Design review of an antibody Fv against an XRE family transcriptional regulator

The target was an XRE family transcriptional regulator from Pseudomonadota.

Target sequence: MTNFGKELRKIRLDLGITLYDMASAIGVSSAMLSSVETGKKPAPAQMVEQLASRYPQVKARYSEFASLADQTKTDVKVRLGSDQKANELAVAFARKFDELSAQDIQDLMAVFKRKP

Starting heavy (HC) and light (LC) variable domains, each numbered sequentially: VH: QVQLQQSGPELVKPGASVKISCKASGYTSTDIYINWVKQRPGQGLEWIGRIVLNDGHTNYSEKFKGKATLTADKSSSTAYMHLSSLTSVDSAVYFCARRNDVLTPEEDKTYWGQGTSVTVSS VL: DILLTQSPAILSVSPGERVSLSCRASQSVRKFLHWYQQRTNGSPRPLIKYATVLVSGIPSRFSGSGSGTDFTLNINSVESEDIADYFCQQHSGGPLTFGAGTKLELK

Predicted structure:
Amino acid sequence: MTNFGKELRKIRLDLGITLYDMASAIGVSSAMLSSVETGKKPAPAQMVEQLASRYPQVKARYSEFASLADQTKTDVKVRLGSDQKANELAVAFARKFDELSAQDIQDLMAVFKRKP
Amino acid sequence: QVQLQQSGPELVKPGASVKISCKASGYTSTDIYINWVKQRPGQGLEWIGRIVLNDGHTNYSEKFKGKATLTADKSSSTAYMHLSSLTSVDSAVYFCARRNDVLTPEEDKTYWGQGTSVTVSS
Amino acid sequence: DILLTQSPAILSVSPGERVSLSCRASQSVRKFLHWYQQRTNGSPRPLIKYATVLVSGIPSRFSGSGSGTDFTLNINSVESEDIADYFCQQHSGGPLTFGAGTKLELK
Repeated sequence: MTNFGKELRKIRLDLGITLYDMASAIGVSSAMLSSVETGKKPAPAQMVEQLASRYPQVKARYSEFASLADQTKTDVKVRLGSDQKANELAVAFARKFDELSAQDIQDLMAVFKRKP
Repeated sequence: QVQLQQSGPELVKPGASVKISCKASGYTSTDIYINWVKQRPGQGLEWIGRIVLNDGHTNYSEKFKGKATLTADKSSSTAYMHLSSLTSVDSAVYFCARRNDVLTPEEDKTYWGQGTSVTVSS
Repeated sequence: DILLTQSPAILSVSPGERVSLSCRASQSVRKFLHWYQQRTNGSPRPLIKYATVLVSGIPSRFSGSGSGTDFTLNINSVESEDIADYFCQQHSGGPLTFGAGTKLELK
């Protein structure tokens, strides 16, 4: 279950509604919402906005839910600037991403945590 | 077969407490809502609160905060409602009702227990 | 809290009549409105879920219509076994609320 799905479950518990109810309220099939929450499909681009329009709890945390929905996607875009070494890093990262070990990912995350 | 079996009738004095049970059977998941509902004779239905059987998450009607306490025993698939400081207005039939799993994409299927009569008499 | 107002409070009918029971919500509940039947000393019996969906095993003479704030339960040709209380319930989120009910009785 994705972090997006876990947070939506918490909202459903507070409201006393099911996944079927939430899917119906935002105009998607329950199969689609379930697939997104379990990580079988990426969140559609409009899903967070659809949720925010129905649930104040999502609207109040919009940027957080947008980030959680982005985490369901299989690709991300990195905007490249004029720094040639930073651009080389981004390209190398994209090419080698599928080759990263669990330890490599942990080491990379440690680097990011040191940035203010 | 999905079934909700409630504990038997209670006859109690004013000021006492009771604990009503609702045992769920025939289920494949414990991540389900159990709702509790009050019905006085000749009267409509009032929602008391709900509990998720799996993790004990609760929500209460504002009217019943301080009167009702909901608990669950996941290992026995049993929900409980404790009613405190009973008075004559608490004399009613109390129902538990089950809704589908929080995570299931399937349509809601609602099942009701048989009801538990509580009579408060002096 | 969302108030559900049912009308009429009591409806006297003969077998074979067509009846319509009303439920009005104080604010939109979209389609999250359900209908129950309750016979004397019985547990509530689901009839219609999500305003219009007939519950499995319920006779086809029962139907539901409406969305938003105005809802109707129809019984196309009343049978003697349909004598009961009928109430609506909403679950659009937060506290559940119930209508006060309509008592259906024989003339």

All structures were models, and all effects on binding were predicted from them rather than measured.

The mutation HC Tyr33→Leu, in CDR-H1, was predicted to leave the Fv less able to bind. The tyrosine had hydrogen-bonded to the backbone of target Arg12 and Ile17 and rested against Leu13, Gly16 and Ile17. Leucine is shorter and has no hydroxyl, but the mutant could not be placed reliably, so the cause remained uncertain.

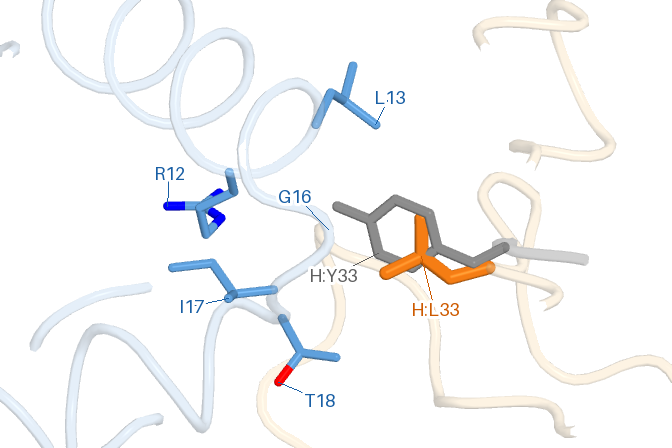
HC Tyr33→Leu beside target Arg12, Leu13, Gly16 and Ile17, with the old side chain gray, the new one orange and the target blue. Only one of the repeated predictions is pictured each time, with dashes for its possible hydrogen bonds; the description keeps to bonds found in a majority of the models.

The HC Pro105→Glu mutant, in CDR-H3, was no different from the starting design in predicted binding. Glutamate kept proline's packing and backbone hydrogen bond with target Ser30, and also touched and hydrogen-bonded to Ser34. HC Thr104 gained contacts with target Thr18 and Tyr20. These additions brought no clear benefit, and the starting design remained the current lead.

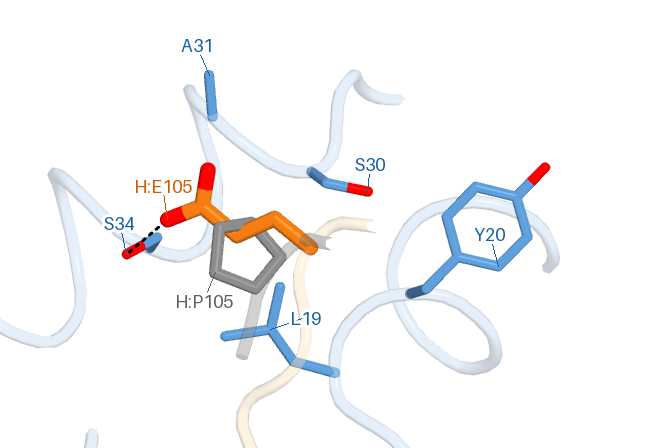
HC Pro105→Glu near target Ser30 and Ser34.

The double mutant HC Pro105→Val with LC Phe32→Tyr modelled as equivalent to the current lead. Valine preserved the contacts with target Ser30, and the same HC Thr104 contacts appeared. In CDR-L1, tyrosine still lay against target Asp21 and added hydrogen bonds to the backbone of Asp21 and Ala25. Neither mutation was kept.

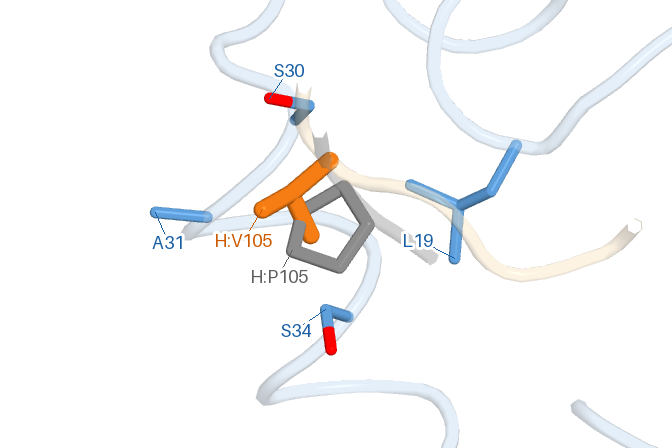
HC Pro105→Val near target Ser30 and Ser34.

LC His91→Phe, in CDR-L3, was expected to make the Fv better able to bind. Histidine had both touched and hydrogen-bonded to target Asp21, whereas phenylalanine only touched it. That bond may have been dispensable because HC Arg99 and LC Tyr50 already supplied polar partners for the carboxylate, although this did not explain the gain. The mutant became the current lead.

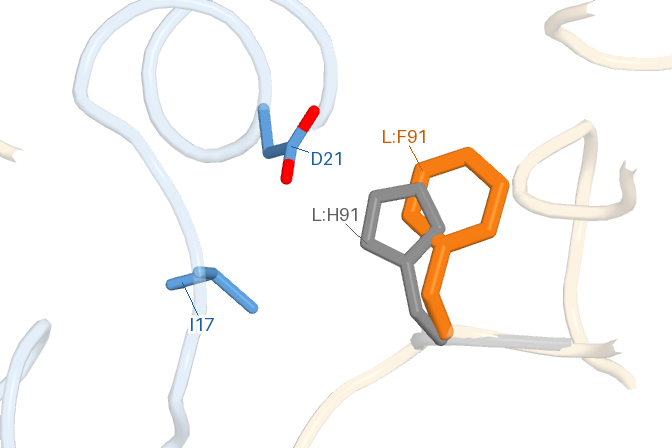
LC His91→Phe beside target Ile17 and Asp21.

The LC Gly94→Tyr mutant was a far weaker predicted binder than the current lead and was dropped. This CDR-L3 glycine had made a backbone-to-backbone hydrogen bond with target Leu15. With tyrosine, no dependable binding arrangement emerged. So close an approach may leave no room for a ring, or may need a backbone shape that glycine adopts most easily.

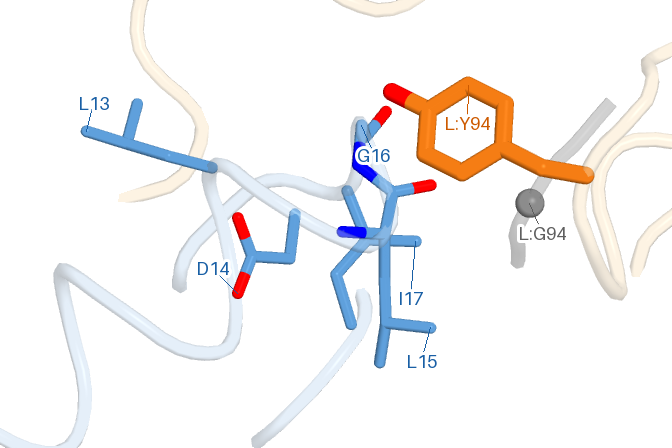
LC Gly94→Tyr, laid onto the earlier design's pose, near target Leu15 and Gly16.

Mutant HC Leu103→Met, in CDR-H3, behaved as an improved binder in the model and became the current lead. Both side chains lay against target Met1 and Arg9. HC Thr104 gained packing against target Thr18 and a backbone hydrogen bond with Tyr20. Meanwhile, HC Pro105 and LC Phe91 lost their packing, and LC Arg30 lost a hydrogen bond to the target Ala25 backbone. Flexible methionine may have let the loop settle better, but the Thr104 contacts had appeared before without benefit.

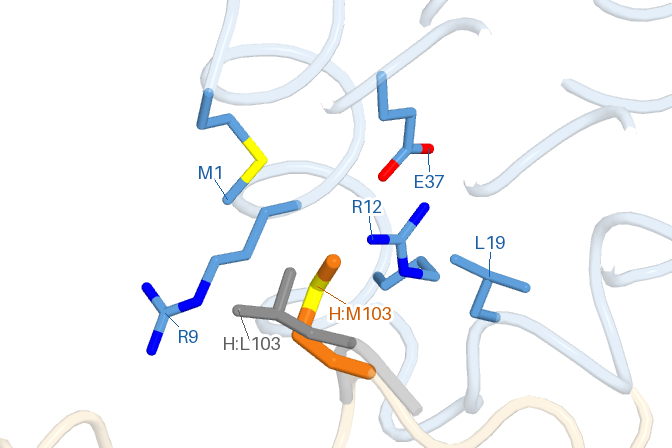
HC Leu103→Met near target Met1, Arg9 and Arg12.

HC Asn59→Leu, in CDR-H2, was predicted to leave the Fv much less able to bind. Asparagine had touched target Asp14 and hydrogen-bonded to its backbone, while leucine hardly reached it. Losing a polar partner beside this acidic residue probably did the damage. LC Arg30 regained its bond to target Ala25, but the mutant was dropped.

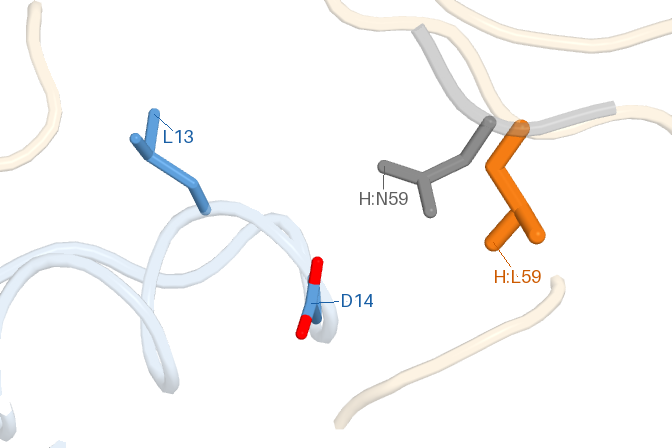
HC Asn59→Leu beside target Leu13 and Asp14.

The HC Met103→His mutant was about level with the current lead in computed binding. Histidine kept the packing against target Met1 and Arg9 and added hydrogen bonds to Arg9 and Arg12. However, neighboring HC Val102 lost its packing against both arginines, which may have cancelled any benefit. Methionine stayed.

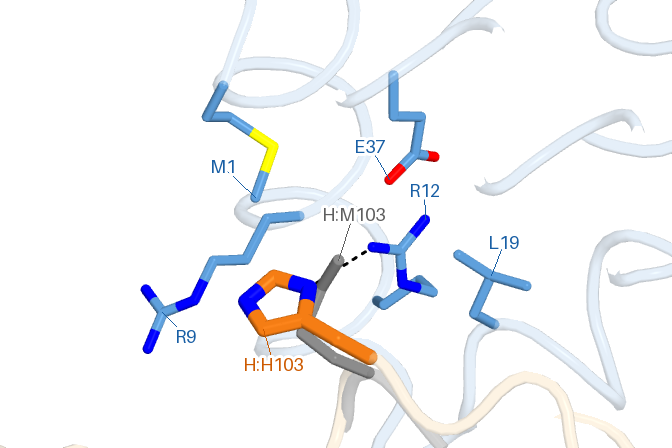
HC Met103→His near target Met1, Arg9 and Arg12.

HC Pro105→Glu, tried again on the current lead, modelled as an improved binder and was carried forward. Proline had by then retained only its backbone hydrogen bond to target Ser30. Glutamate restored packing there and again reached Ser34, whose hydroxyl suits a carboxylate. Its value evidently depended on the background, perhaps because there was now lost packing to recover.

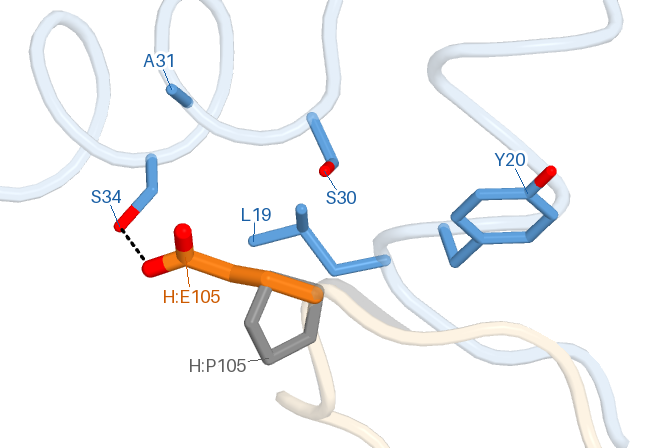
HC Pro105→Glu near target Tyr20, Ser30 and Ser34.

Together, HC His57→Tyr and LC Arg30→Leu were expected to leave the Fv better able to bind. In CDR-H2, tyrosine kept histidine's contact with target Leu13 and hydrogen bond to Asp14, and added packing against Asp14. In CDR-L1, arginine had pressed against target Arg54, placing two positive charges together. Leucine removed that pairing and packed against both Ala25 and Arg54, while LC Lys31 gained a hydrogen bond to target Tyr20. Either mutation could have helped, and both entered the current lead.

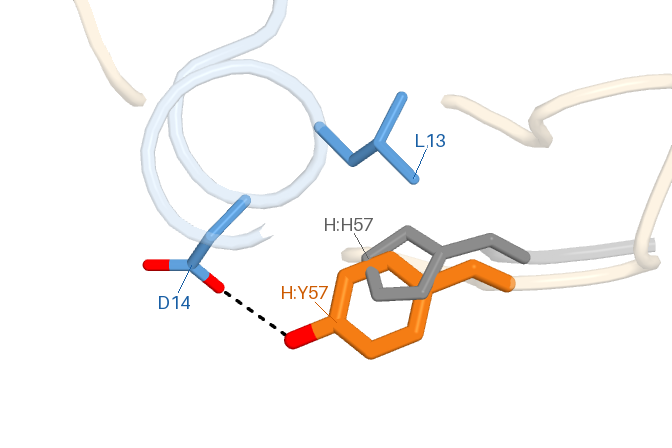
HC His57→Tyr beside target Leu13 and Asp14.

The LC Phe91→Asn mutant was a weaker predicted binder than the current lead. Both residues only grazed target Ile17 and Asp21, so direct contacts did not explain the loss. Since phenylalanine had also outperformed histidine, a large nonpolar ring may have supported the surrounding loops better than a polar group. Phenylalanine was retained.

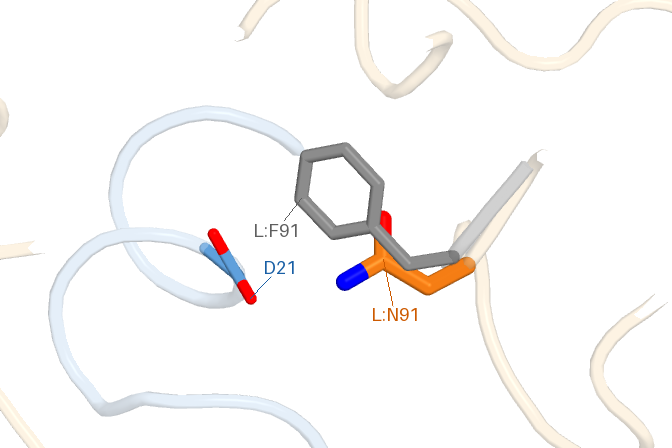
LC Phe91→Asn near target Asp21.

Mutant HC Tyr33→Phe behaved as the current lead's equal in the model. The ring still covered target Leu13, Gly16 and Ile17, but the hydrogen bonds to the Arg12 and Ile17 backbone went with the hydroxyl. Those bonds apparently contributed little in this background. The mutation was not adopted.

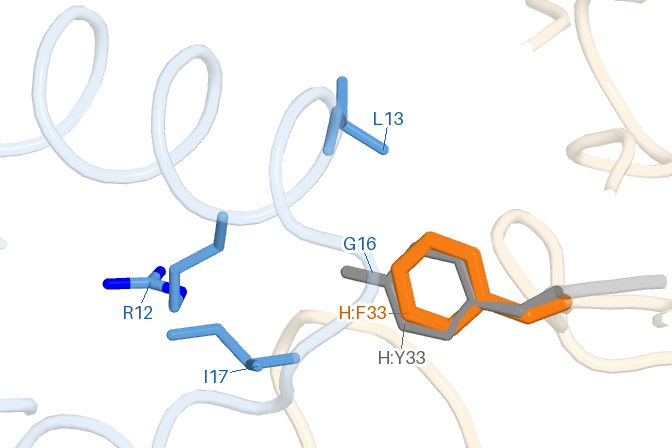
HC Tyr33→Phe beside target Arg12, Leu13, Gly16 and Ile17.

LC Leu30→Lys was predicted to leave the Fv less able to bind. Lysine exchanged leucine's packing against target Ala25 and Arg54 for a hydrogen bond to the Ala25 backbone, and put a positive charge back beside Arg54. Repulsion and lost packing plausibly outweighed both that bond and a new contact between HC Met103 and target Ser34. Leucine stayed.

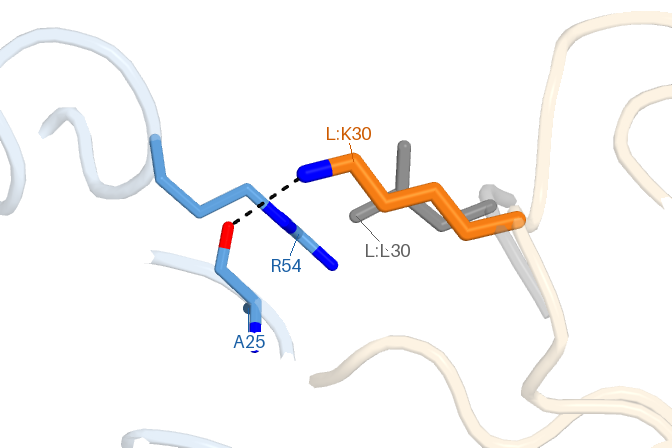
LC Leu30→Lys beside target Ala25 and Arg54.

The HC Asn100→Asp mutant, in CDR-H3, was essentially no different from the current lead in predicted binding. Either side chain merely brushed target Thr18, so the new charge had little to act on. HC Asn59 recovered its hydrogen bond to the target Asp14 backbone, but the current lead stood.

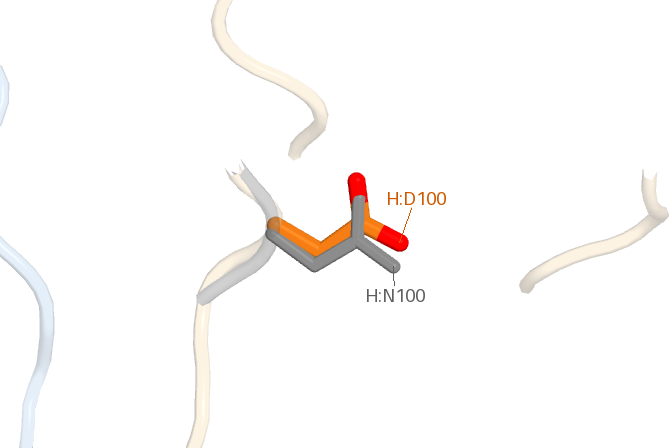
HC Asn100→Asp, with no target residue close enough to be drawn.

HC Tyr33→Leu, repeated on the current lead, modelled as an equivalent binder and was not kept. Of tyrosine's contacts, leucine preserved only the one with target Gly16, and HC Asp31 lost its salt bridge to target Arg9. The contacts did not explain this tolerance. Improvements elsewhere may have made the Fv less dependent on this position than it was at the start.

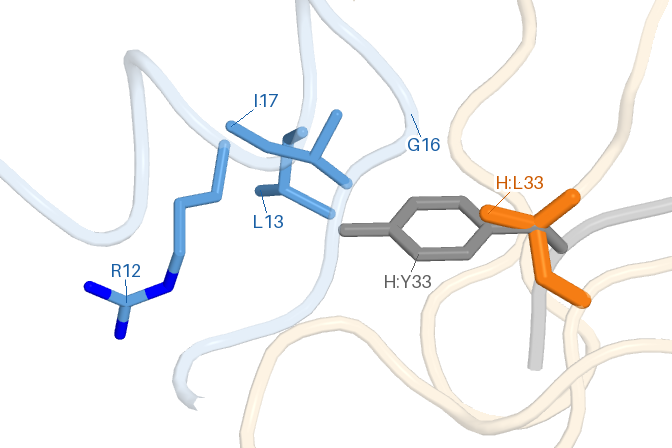
HC Tyr33→Leu near target Arg12, Leu13, Gly16 and Ile17.

The best design combined HC His57→Tyr, Leu103→Met and Pro105→Glu with LC Arg30→Leu and His91→Phe. It was predicted to bind far better than the starting design, with a confidently modelled interface.

Final sequences: VH: QVQLQQSGPELVKPGASVKISCKASGYTSTDIYINWVKQRPGQGLEWIGRIVLNDGYTNYSEKFKGKATLTADKSSSTAYMHLSSLTSVDSAVYFCARRNDVMTEEEDKTYWGQGTSVTVSS VL: DILLTQSPAILSVSPGERVSLSCRASQSVLKFLHWYQQRTNGSPRPLIKYATVLVSGIPSRFSGSGSGTDFTLNINSVESEDIADYFCQQFSGGPLTFGAGTKLELK

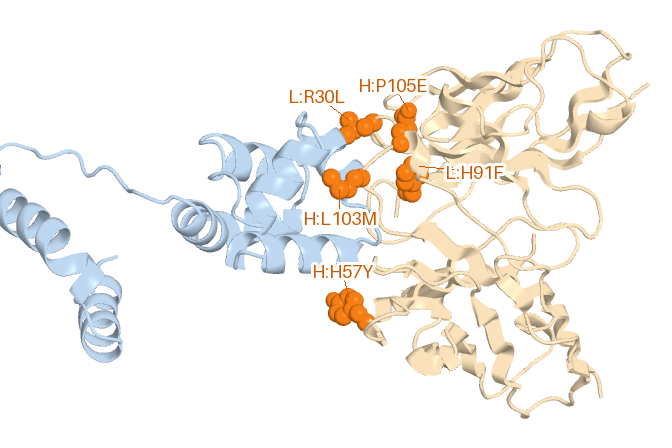
The final complex, with the target pale blue, the Fv pale orange and the side chains that differ from the start as orange spheres.

Overall, the predictions favored an Fv that gripped the target from Arg9 to Ala25 with complementary charges and aromatic packing. HC Asp31 and Asp55 paired with target Arg9, while HC Arg99 and LC Tyr50 engaged target Asp21, although none of these four was varied. HC Tyr33, Arg50 and Tyr57 covered the target stretch from Arg12 to Ile17, and LC Lys31, Phe32 and Tyr50 covered Tyr20 to Ala25. Tyrosine was the safest choice at HC 33, although the improved Fv tolerated phenylalanine or leucine.

The models also favored glycine at LC 94 against target Leu15, polar asparagine at HC 59 near target Asp14, and nonpolar leucine at LC 30 beside target Arg54. They preferred phenylalanine at LC 91, methionine or histidine at HC 103 and, in the later background, glutamate at HC 105, though these three positions were not among the final model's main contacts. They argued against a bulky ring at LC 94, leucine at HC 59, a small polar residue at LC 91 and a positive charge facing target Arg54. Extra hydrogen bonds alone were a poor guide to predicted improvement.